# Reading a minibinder interface on an AbiEi antitoxin

The starting design is a 68-residue minibinder that lays two helices against its target, the AbiEi antitoxin, a transcriptional regulator of a type IV toxin-antitoxin system from Balneolaceae. All structures and binding outcomes here are computed predictions, not experimental measurements.

Target sequence: MYVSKEKIDNAINVFKKHGGILRTSEALDEGIYRRTLYHMEEKGFLTKLERGVYKLSDTDMLSNPDLAIVAKKIPKAKLCLVSALDFHEMTTEIPHKVHIALPRTSRDPKLDHPPIKVYRFSGDSLTEGIEKHKVDGAEIQVYNPAKTIADCFKFRNKIGLDIAMEALAQGIEQGKASYSDIMKYAKICRVKTVIKPYLEAIAHG

Starting binder: REQKRAWKKRRKLFQQEAYQVAGNPAQILRAREKLDELRIAIKNGDEERVEEVEREIERLIEEFERMR

The two are predicted to dock like this:
Amino acid sequence: MYVSKEKIDNAINVFKKHGGILRTSEALDEGIYRRTLYHMEEKGFLTKLERGVYKLSDTDMLSNPDLAIVAKKIPKAKLCLVSALDFHEMTTEIPHKVHIALPRTSRDPKLDHPPIKVYRFSGDSLTEGIEKHKVDGAEIQVYNPAKTIADCFKFRNKIGLDIAMEALAQGIEQGKASYSDIMKYAKICRVKTVIKPYLEAIAHG
Amino acid sequence: REQKRAWKKRRKLFQQEAYQVAGNPAQILRAREKLDELRIAIKNGDEERVEEVEREIERLIEEFERMR
């Protein structure tokens, strides 16, 4: 089936307006027909990253399509724990799944790829310390370095105390988290007493 | 460790290069699977396996480039 050059050019402009990446539903809301999306993928104008997620093929290098897919399919997700540590370069761990925080009351998201690990947050521990970043044209929410450190100590029994300790050391060494900010978020996450001895150990070591 | 940090950095470069040349969901999935094999090798500290998987990723990138 042929799709006019005018329709293709309009769709390209809509994609560019949105940073070069769209869900199918977002494209439809902007007036792009499904047949236009399918044609553009077939002809190489679009790259399909996952079911229902398309990217302009002529954009620069994909840096992290997994984060971009999560950002588009689960827009309320906040990158957390090992995935946020990896994002901030505060860990030697390589996460197998994308770690996301969601409210305790939200449904589990359905996502074929990438694999995700959902952690349930509530109150100020859910809402405080959020940064917004663009990854491959998609906006992702990520907890800042100090908040991520506090989260890691809160969830130390699930992710490992050694990972939390490395995060603390790296955040301070790299100048990404101040003692003041770490203690602020430790209070919010109710881990102030837990984190203090490790903070002191890093100061002496 | 210093060696694991170096491996992680190199893995990130392989990830970026592989995804740059992957043109469809099947190729993205194949790249993801190989990058996961590399992750496991790095976690295990298995230097020989790390080098083996890195070479496999290089071949995968070359294959994707030919198909573009």

The binder's first helix runs from target Thr92 and Asp86 toward Met61. Its second returns from target Lys48, past Asp66, to His96 and Ile94. Each round changes the parent, meaning the best design so far.

## The first helix and its surroundings

Round 1. Binder Lys8 forms a salt bridge with target Asp86, hydrogen bonds to the backbone of Thr91 and Glu93, and rests against Thr92 and Ile94. What does Lys8→Arg do?

Prediction: The variant is predicted to bind more tightly and becomes the parent. Arginine keeps the salt bridge and packing but not the backbone bonds. Binder Gln15 and Gln16 gain hydrogen bonds while those to target His96 disappear, so the benefit has no clear single source.

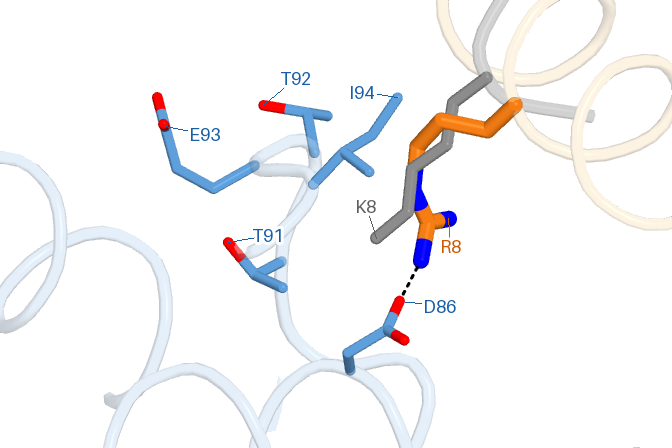
Lys8→Arg near target Asp86 and Ile94, with the old side chain gray, the new one orange and target residues blue. Each close-up shows one of several predicted models, with close polar atoms joined by dashes; some don't hold up in repeat predictions, and the text doesn't count them.

Round 2. Binder Arg5 grazes target Gln170, and Asn24, in the binder's connecting loop, brushes target Thr47 and Lys48. How does Arg5→Thr + Asn24→Trp fare?

Prediction: Predicted affinity decreases sharply, and no reliable bound arrangement emerges. Bulky tryptophan may disturb the loop, or threonine the helix, but their effects cannot be separated.

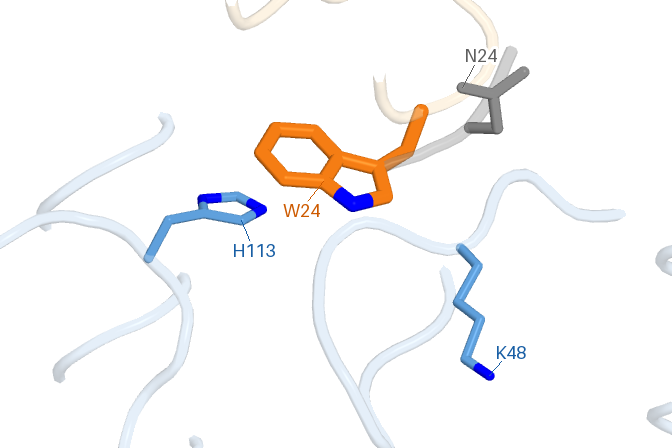
Asn24→Trp beside target Lys48 and His113.

Round 3. Binder Tyr19 lies against target Pro65 and hydrogen bonds to Asp66. What follows from Tyr19→Leu?

Prediction: The binder is predicted to bind far more weakly, with its placement uncertain. Leucine is hydrophobic but lacks the flat ring and hydroxyl, suggesting that this site needs more than a nonpolar surface.

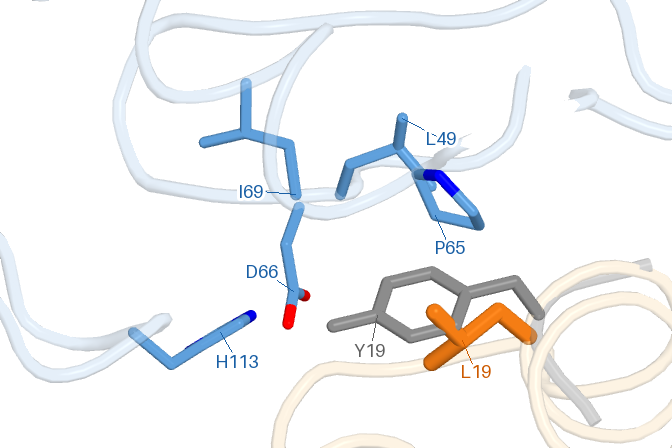
Tyr19→Leu laid onto the parent's pose, near target Leu49, Pro65 and Asp66.

Round 4. Binder Gln15 also touches target Pro65 and bonds to Asp66, while binder Glu17 just reaches target Met61. What happens with Gln15→Asn + Glu17→Tyr?

Prediction: Predicted affinity falls steeply, leaving no dependable pose. Asparagine may hold its amide too far from target Asp66, although the tyrosine could also be responsible.

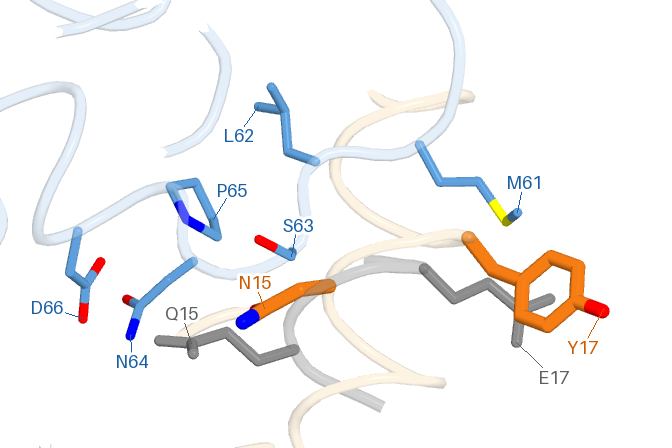
Gln15→Asn + Glu17→Tyr along the target stretch from Met61 to Asp66.

Round 5. Ala22, in the binder's loop, makes only glancing contact with target Thr47. What is the effect of Ala22→Gln?

Prediction: Much weaker binding is predicted, without a trustworthy pose. That faint contact does not explain the loss, though the turn may lack room for a longer side chain.

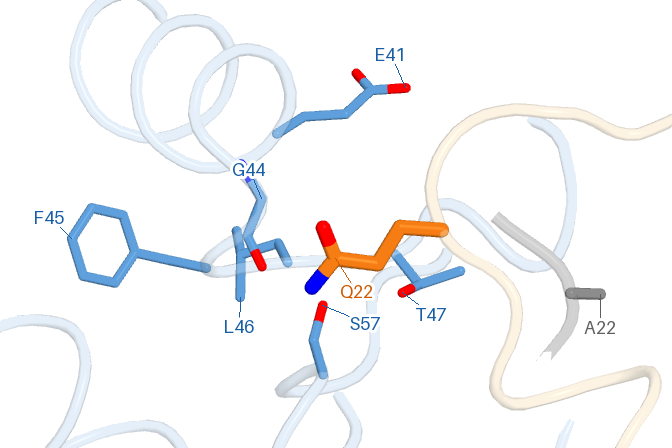
Ala22→Gln overlaid on the parent's pose, near target Leu46 and Thr47.

Round 6. Binder Gln15 shares target Asp66 with binder Arg32, which forms a salt bridge to it and leans on target His113, Pro114 and Pro115. Where does Gln15→Lys + Arg32→Leu lead?

Prediction: Predicted affinity decreases greatly, and the binder cannot be placed with confidence. Replacing two partners of target Asp66 is a plausible cause, but this round isolates neither swap.

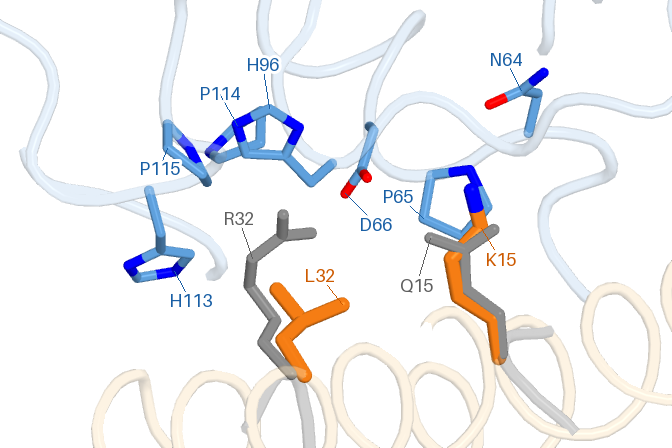
Gln15→Lys + Arg32→Leu on the parent's pose, around target Asp66 and His113.

Round 7. Binder Gln20 sits against target Met61 and hydrogen bonds to the backbone of Thr59. How does Gln20→His compare?

Prediction: Predicted affinity increases, and His20 is carried forward. It keeps the Met61 contact but loses the backbone bond, while binder Asp36 regains its bond to target His96. A ring may suit the methionine surface better than a flexible amide does.

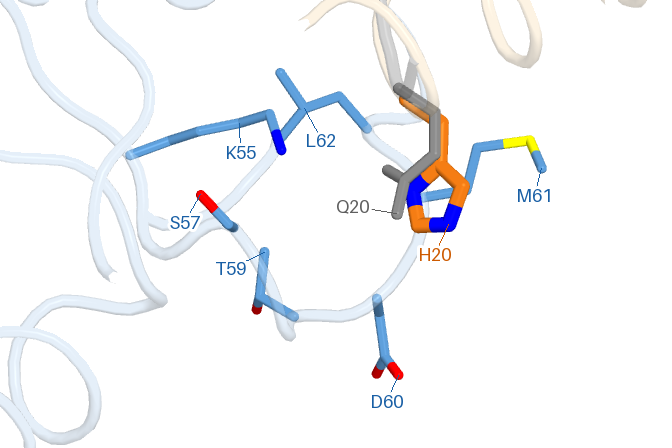
Gln20→His beside target Thr59 and Met61.

Round 8. In this parent, binder Arg5 hydrogen bonds to target Gln170. Binder Arg8 pairs with target Asp86, bonds to the Thr91 backbone and touches Thr92 and Ile94. What comes of Arg5→Leu + Arg8→Lys?

Prediction: This design is predicted to bind more tightly, and both swaps stay. Leu5 settles against target Thr92, and Lys8 keeps the salt bridge while bonding to the backbone of target Thr91 and Glu93. Binder Lys12 loses its own bridge to Asp86. Since arginine was favored in round 1, leucine or the combination may supply the gain, but neither swap is tested alone here.

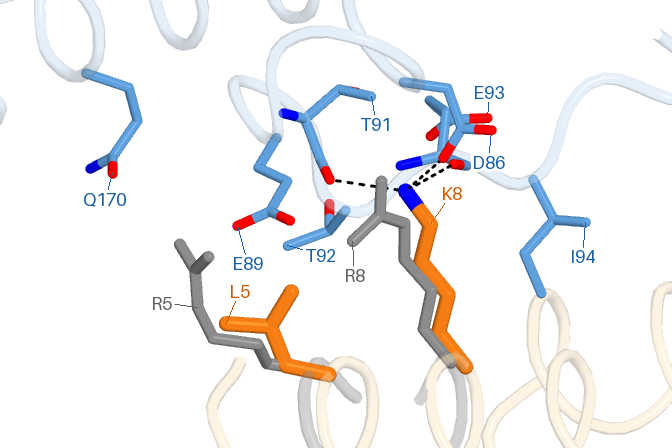
Arg5→Leu + Arg8→Lys near target Asp86, Thr92 and Gln170.

## The middle and ends of the interface

Round 9. Binder Arg32 still pairs with target Asp66 and contacts His113 and Pro114. What does Arg32→Leu do alone?

Prediction: It is predicted to bind far more weakly, with no convincing pose. Leucine cannot replace the salt bridge, so a long, positive side chain probably matters for accommodating the target's carboxylate.

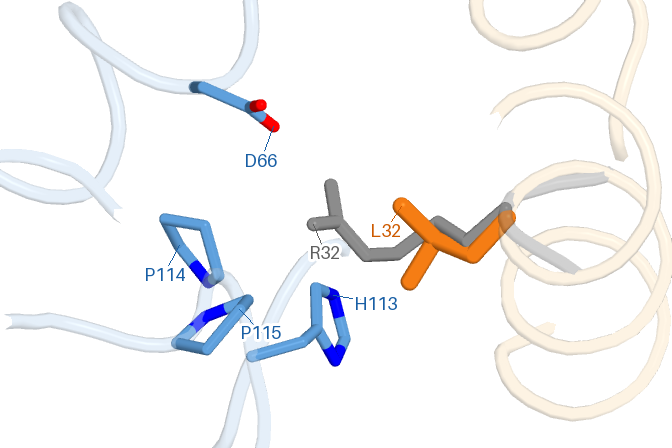
Arg32→Leu laid onto the parent's pose, by target Asp66, His113 and Pro114.

Round 10. At the binder's tip, Arg1 touches target Thr92, forms a salt bridge with Glu166 and hydrogen bonds to Gln170. How does Arg1→Met turn out?

Prediction: Predicted affinity decreases. Methionine only skims Thr92, and the missing polar contacts may account for the loss in this parent.

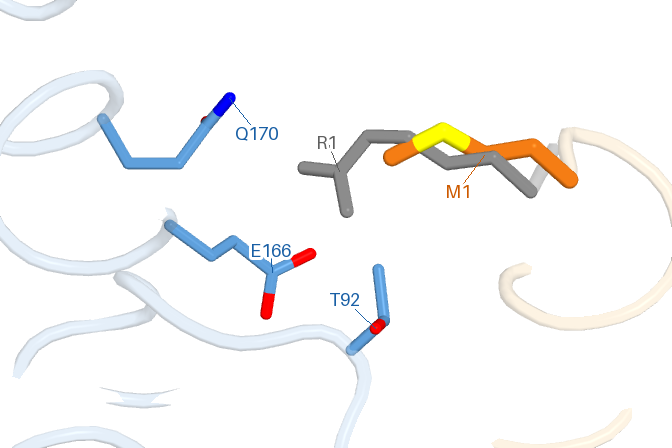
Arg1→Met near target Thr92, Glu166 and Gln170.

Round 11. Binder His20 rests on target Met61. What should we expect from His20→Asp?

Prediction: The variant is predicted to bind more weakly. Aspartate still touches Met61, but a small, charged group is probably a poorer partner for methionine than a ring is.

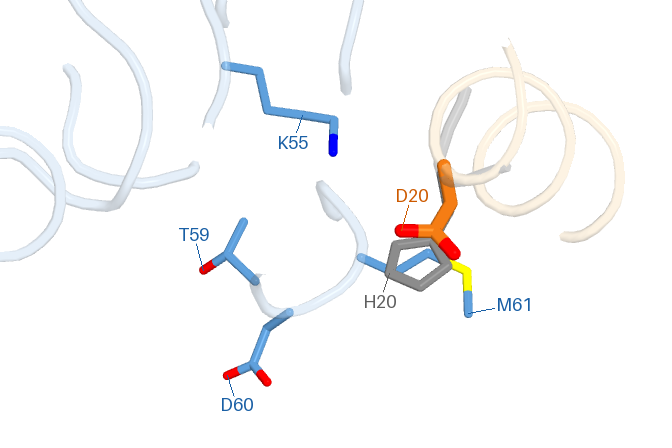
His20→Asp beside target Asp60 and Met61.

Round 12. Binder Arg39 lies across target Ile94 and His96, hydrogen bonding to the latter. What results from Arg39→Glu?

Prediction: Predicted affinity drops sharply, although glutamate makes the same kinds of contact. Binder Asp36 loses its bond to target His96, and binder Lys43 its salt bridge to target Glu93. Reversing the charge may unsettle this already acidic neighborhood.

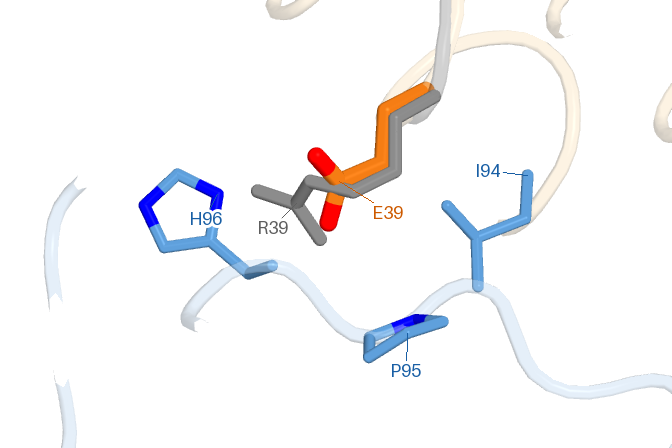
Arg39→Glu against target Ile94, Pro95 and His96.

Round 13. Pro25, at the start of the binder's second helix, touches target Lys48. What does Pro25→Glu change?

Prediction: Tighter binding is predicted, making this the parent. Glu25 keeps the Lys48 contact and both touches and hydrogen bonds to target His113. Binder Leu29 replaces Ile28 against that histidine, and binder Tyr19 reaches target Leu49. These gains seem to outweigh the nearby like charge of target Glu50.

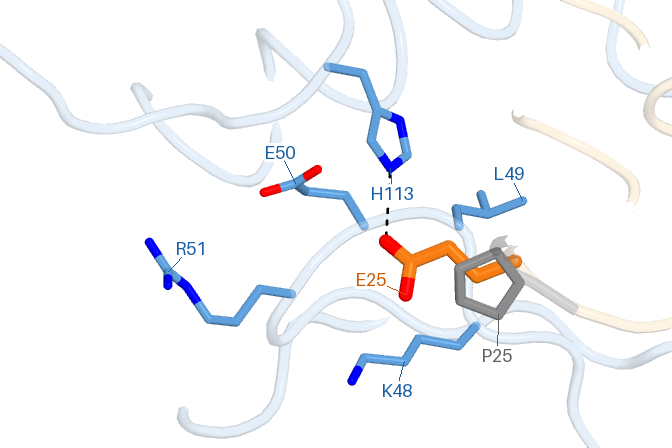
Pro25→Glu among target Lys48, Glu50 and His113.

## Along the target loop from Thr91 to His96

Round 14. Binder Arg1 now lies against target Thr92 and Gln170, retaining its bonds to Glu166 and Gln170. How does Arg1→Met fare in this parent?

Prediction: Predicted affinity is essentially unchanged, and the parent stays. Methionine contacts Thr92 alone. Set beside round 10, this suggests that the value of the arginine's polar contacts depends on the surrounding design.

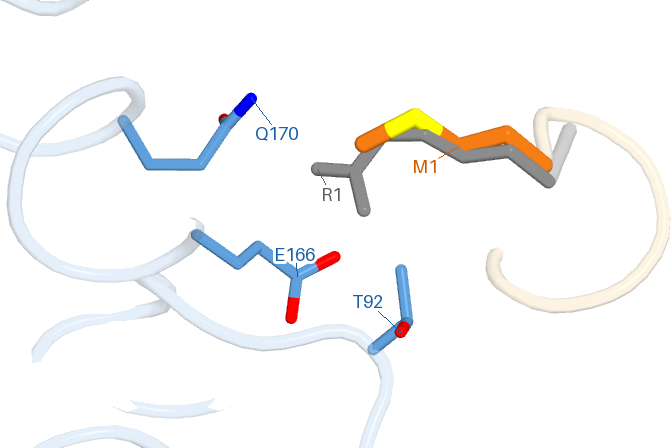
Arg1→Met with target Thr92, Glu166 and Gln170.

Round 15. Binder Asp36 hydrogen bonds to target His96. What happens with Asp36→Glu?

Prediction: The variant is predicted to bind about as tightly, and Asp36 stays. Glutamate preserves the bond, although binder Arg39 loses its own to His96. Either length of acid appears to fit.

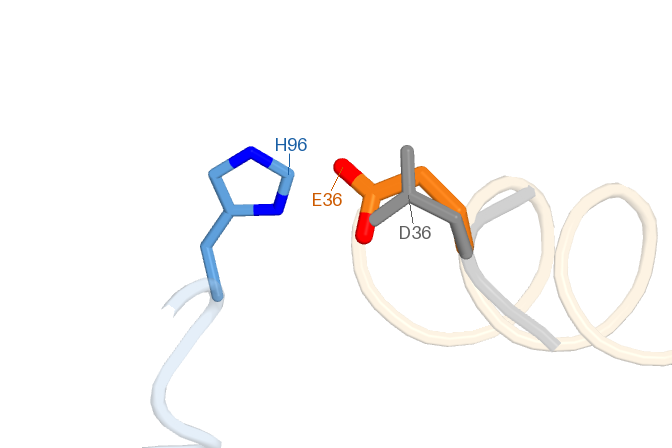
Asp36→Glu beside target His96.

Round 16. Binder Lys8 pairs with target Asp86, bonds to the backbone of Thr91 and Glu93, and touches Ile94. Where does Lys8→Gln lead?

Prediction: Predicted affinity decreases. Glutamine contacts target Thr92 and Ile94 and bonds to the Thr92 backbone, while binder Lys12 takes over the salt bridge. This apparently does not make up for losing the charge at binder position 8.

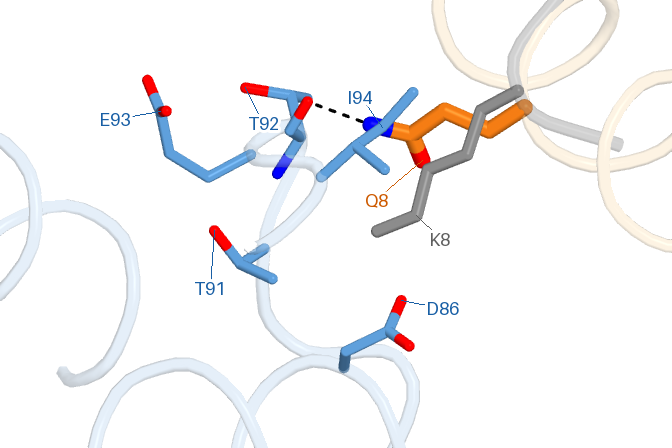
Lys8→Gln near target Asp86, Thr92 and Ile94.

Round 17. Binder Ile42 meets target Ile94. What is the effect of Ile42→Val?

Prediction: Predicted affinity holds about level, and the swap is not adopted. Valine still reaches Ile94, so the extra carbon seems dispensable.

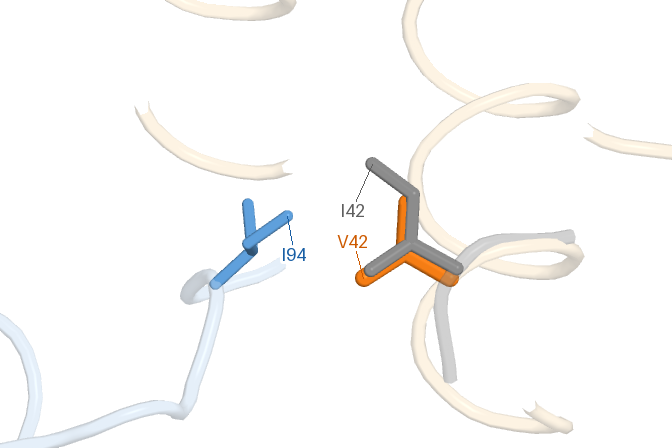
Ile42→Val next to target Ile94.

Round 18. Binder Arg39 still covers target Ile94 and His96 and bonds to the histidine. What follows from Arg39→Pro?

Prediction: The design is predicted to bind more weakly. Proline keeps only the Ile94 contact, and distant binder Arg1 loses its bonds to target Glu166 and Gln170. Lacking a backbone amide hydrogen, proline may also distort the helix and shift the binder.

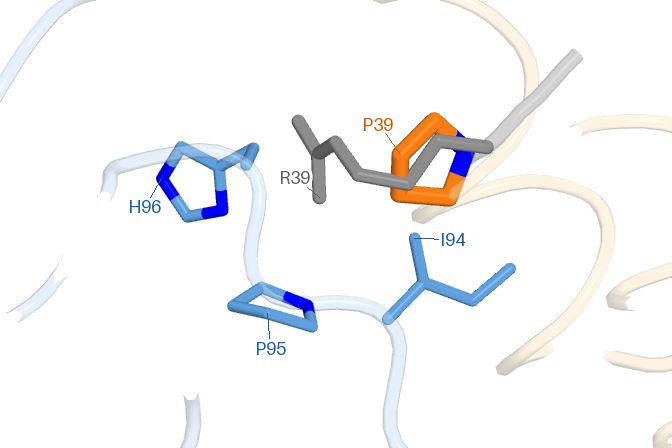
Arg39→Pro beside target Ile94, Pro95 and His96.

## The whole interface

The best design comes from round 13 and carries Arg5→Leu + Gln20→His + Pro25→Glu, with position 8 back at lysine. It is predicted to bind far more tightly than the start, through a confidently modelled interface.

Final binder: REQKLAWKKRRKLFQQEAYHVAGNEAQILRAREKLDELRIAIKNGDEERVEEVEREIERLIEEFERMR

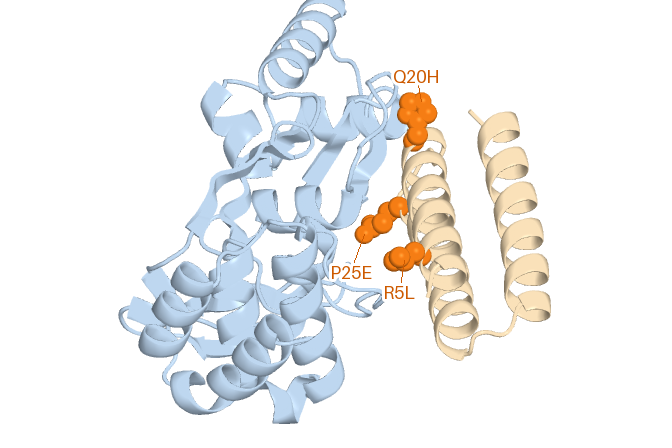
The final complex, with the target pale blue, the binder pale orange and side chains that differ from the start as orange spheres.

At the center, the predictions favor surrounding target Asp66 with a positive Arg32 and an aromatic, hydrogen-bonding Tyr19 from the binder. Binder Gln15 probably helps, though it is only changed in pairs. Along the target's Thr91 to His96 loop, they favor positive side chains at binder positions 8 and 39, and accept either acid at 36 and isoleucine or valine at 42.

Toward the edges, they favor binder His20 on target Met61, binder Glu25 beside target His113, and binder Leu5, together with Lys8, near target Thr92. They argue against leucine at binder position 19 or 32, an acid at 20 or 39, proline at 39, and glutamine in place of either the charged Lys8 or the small Ala22.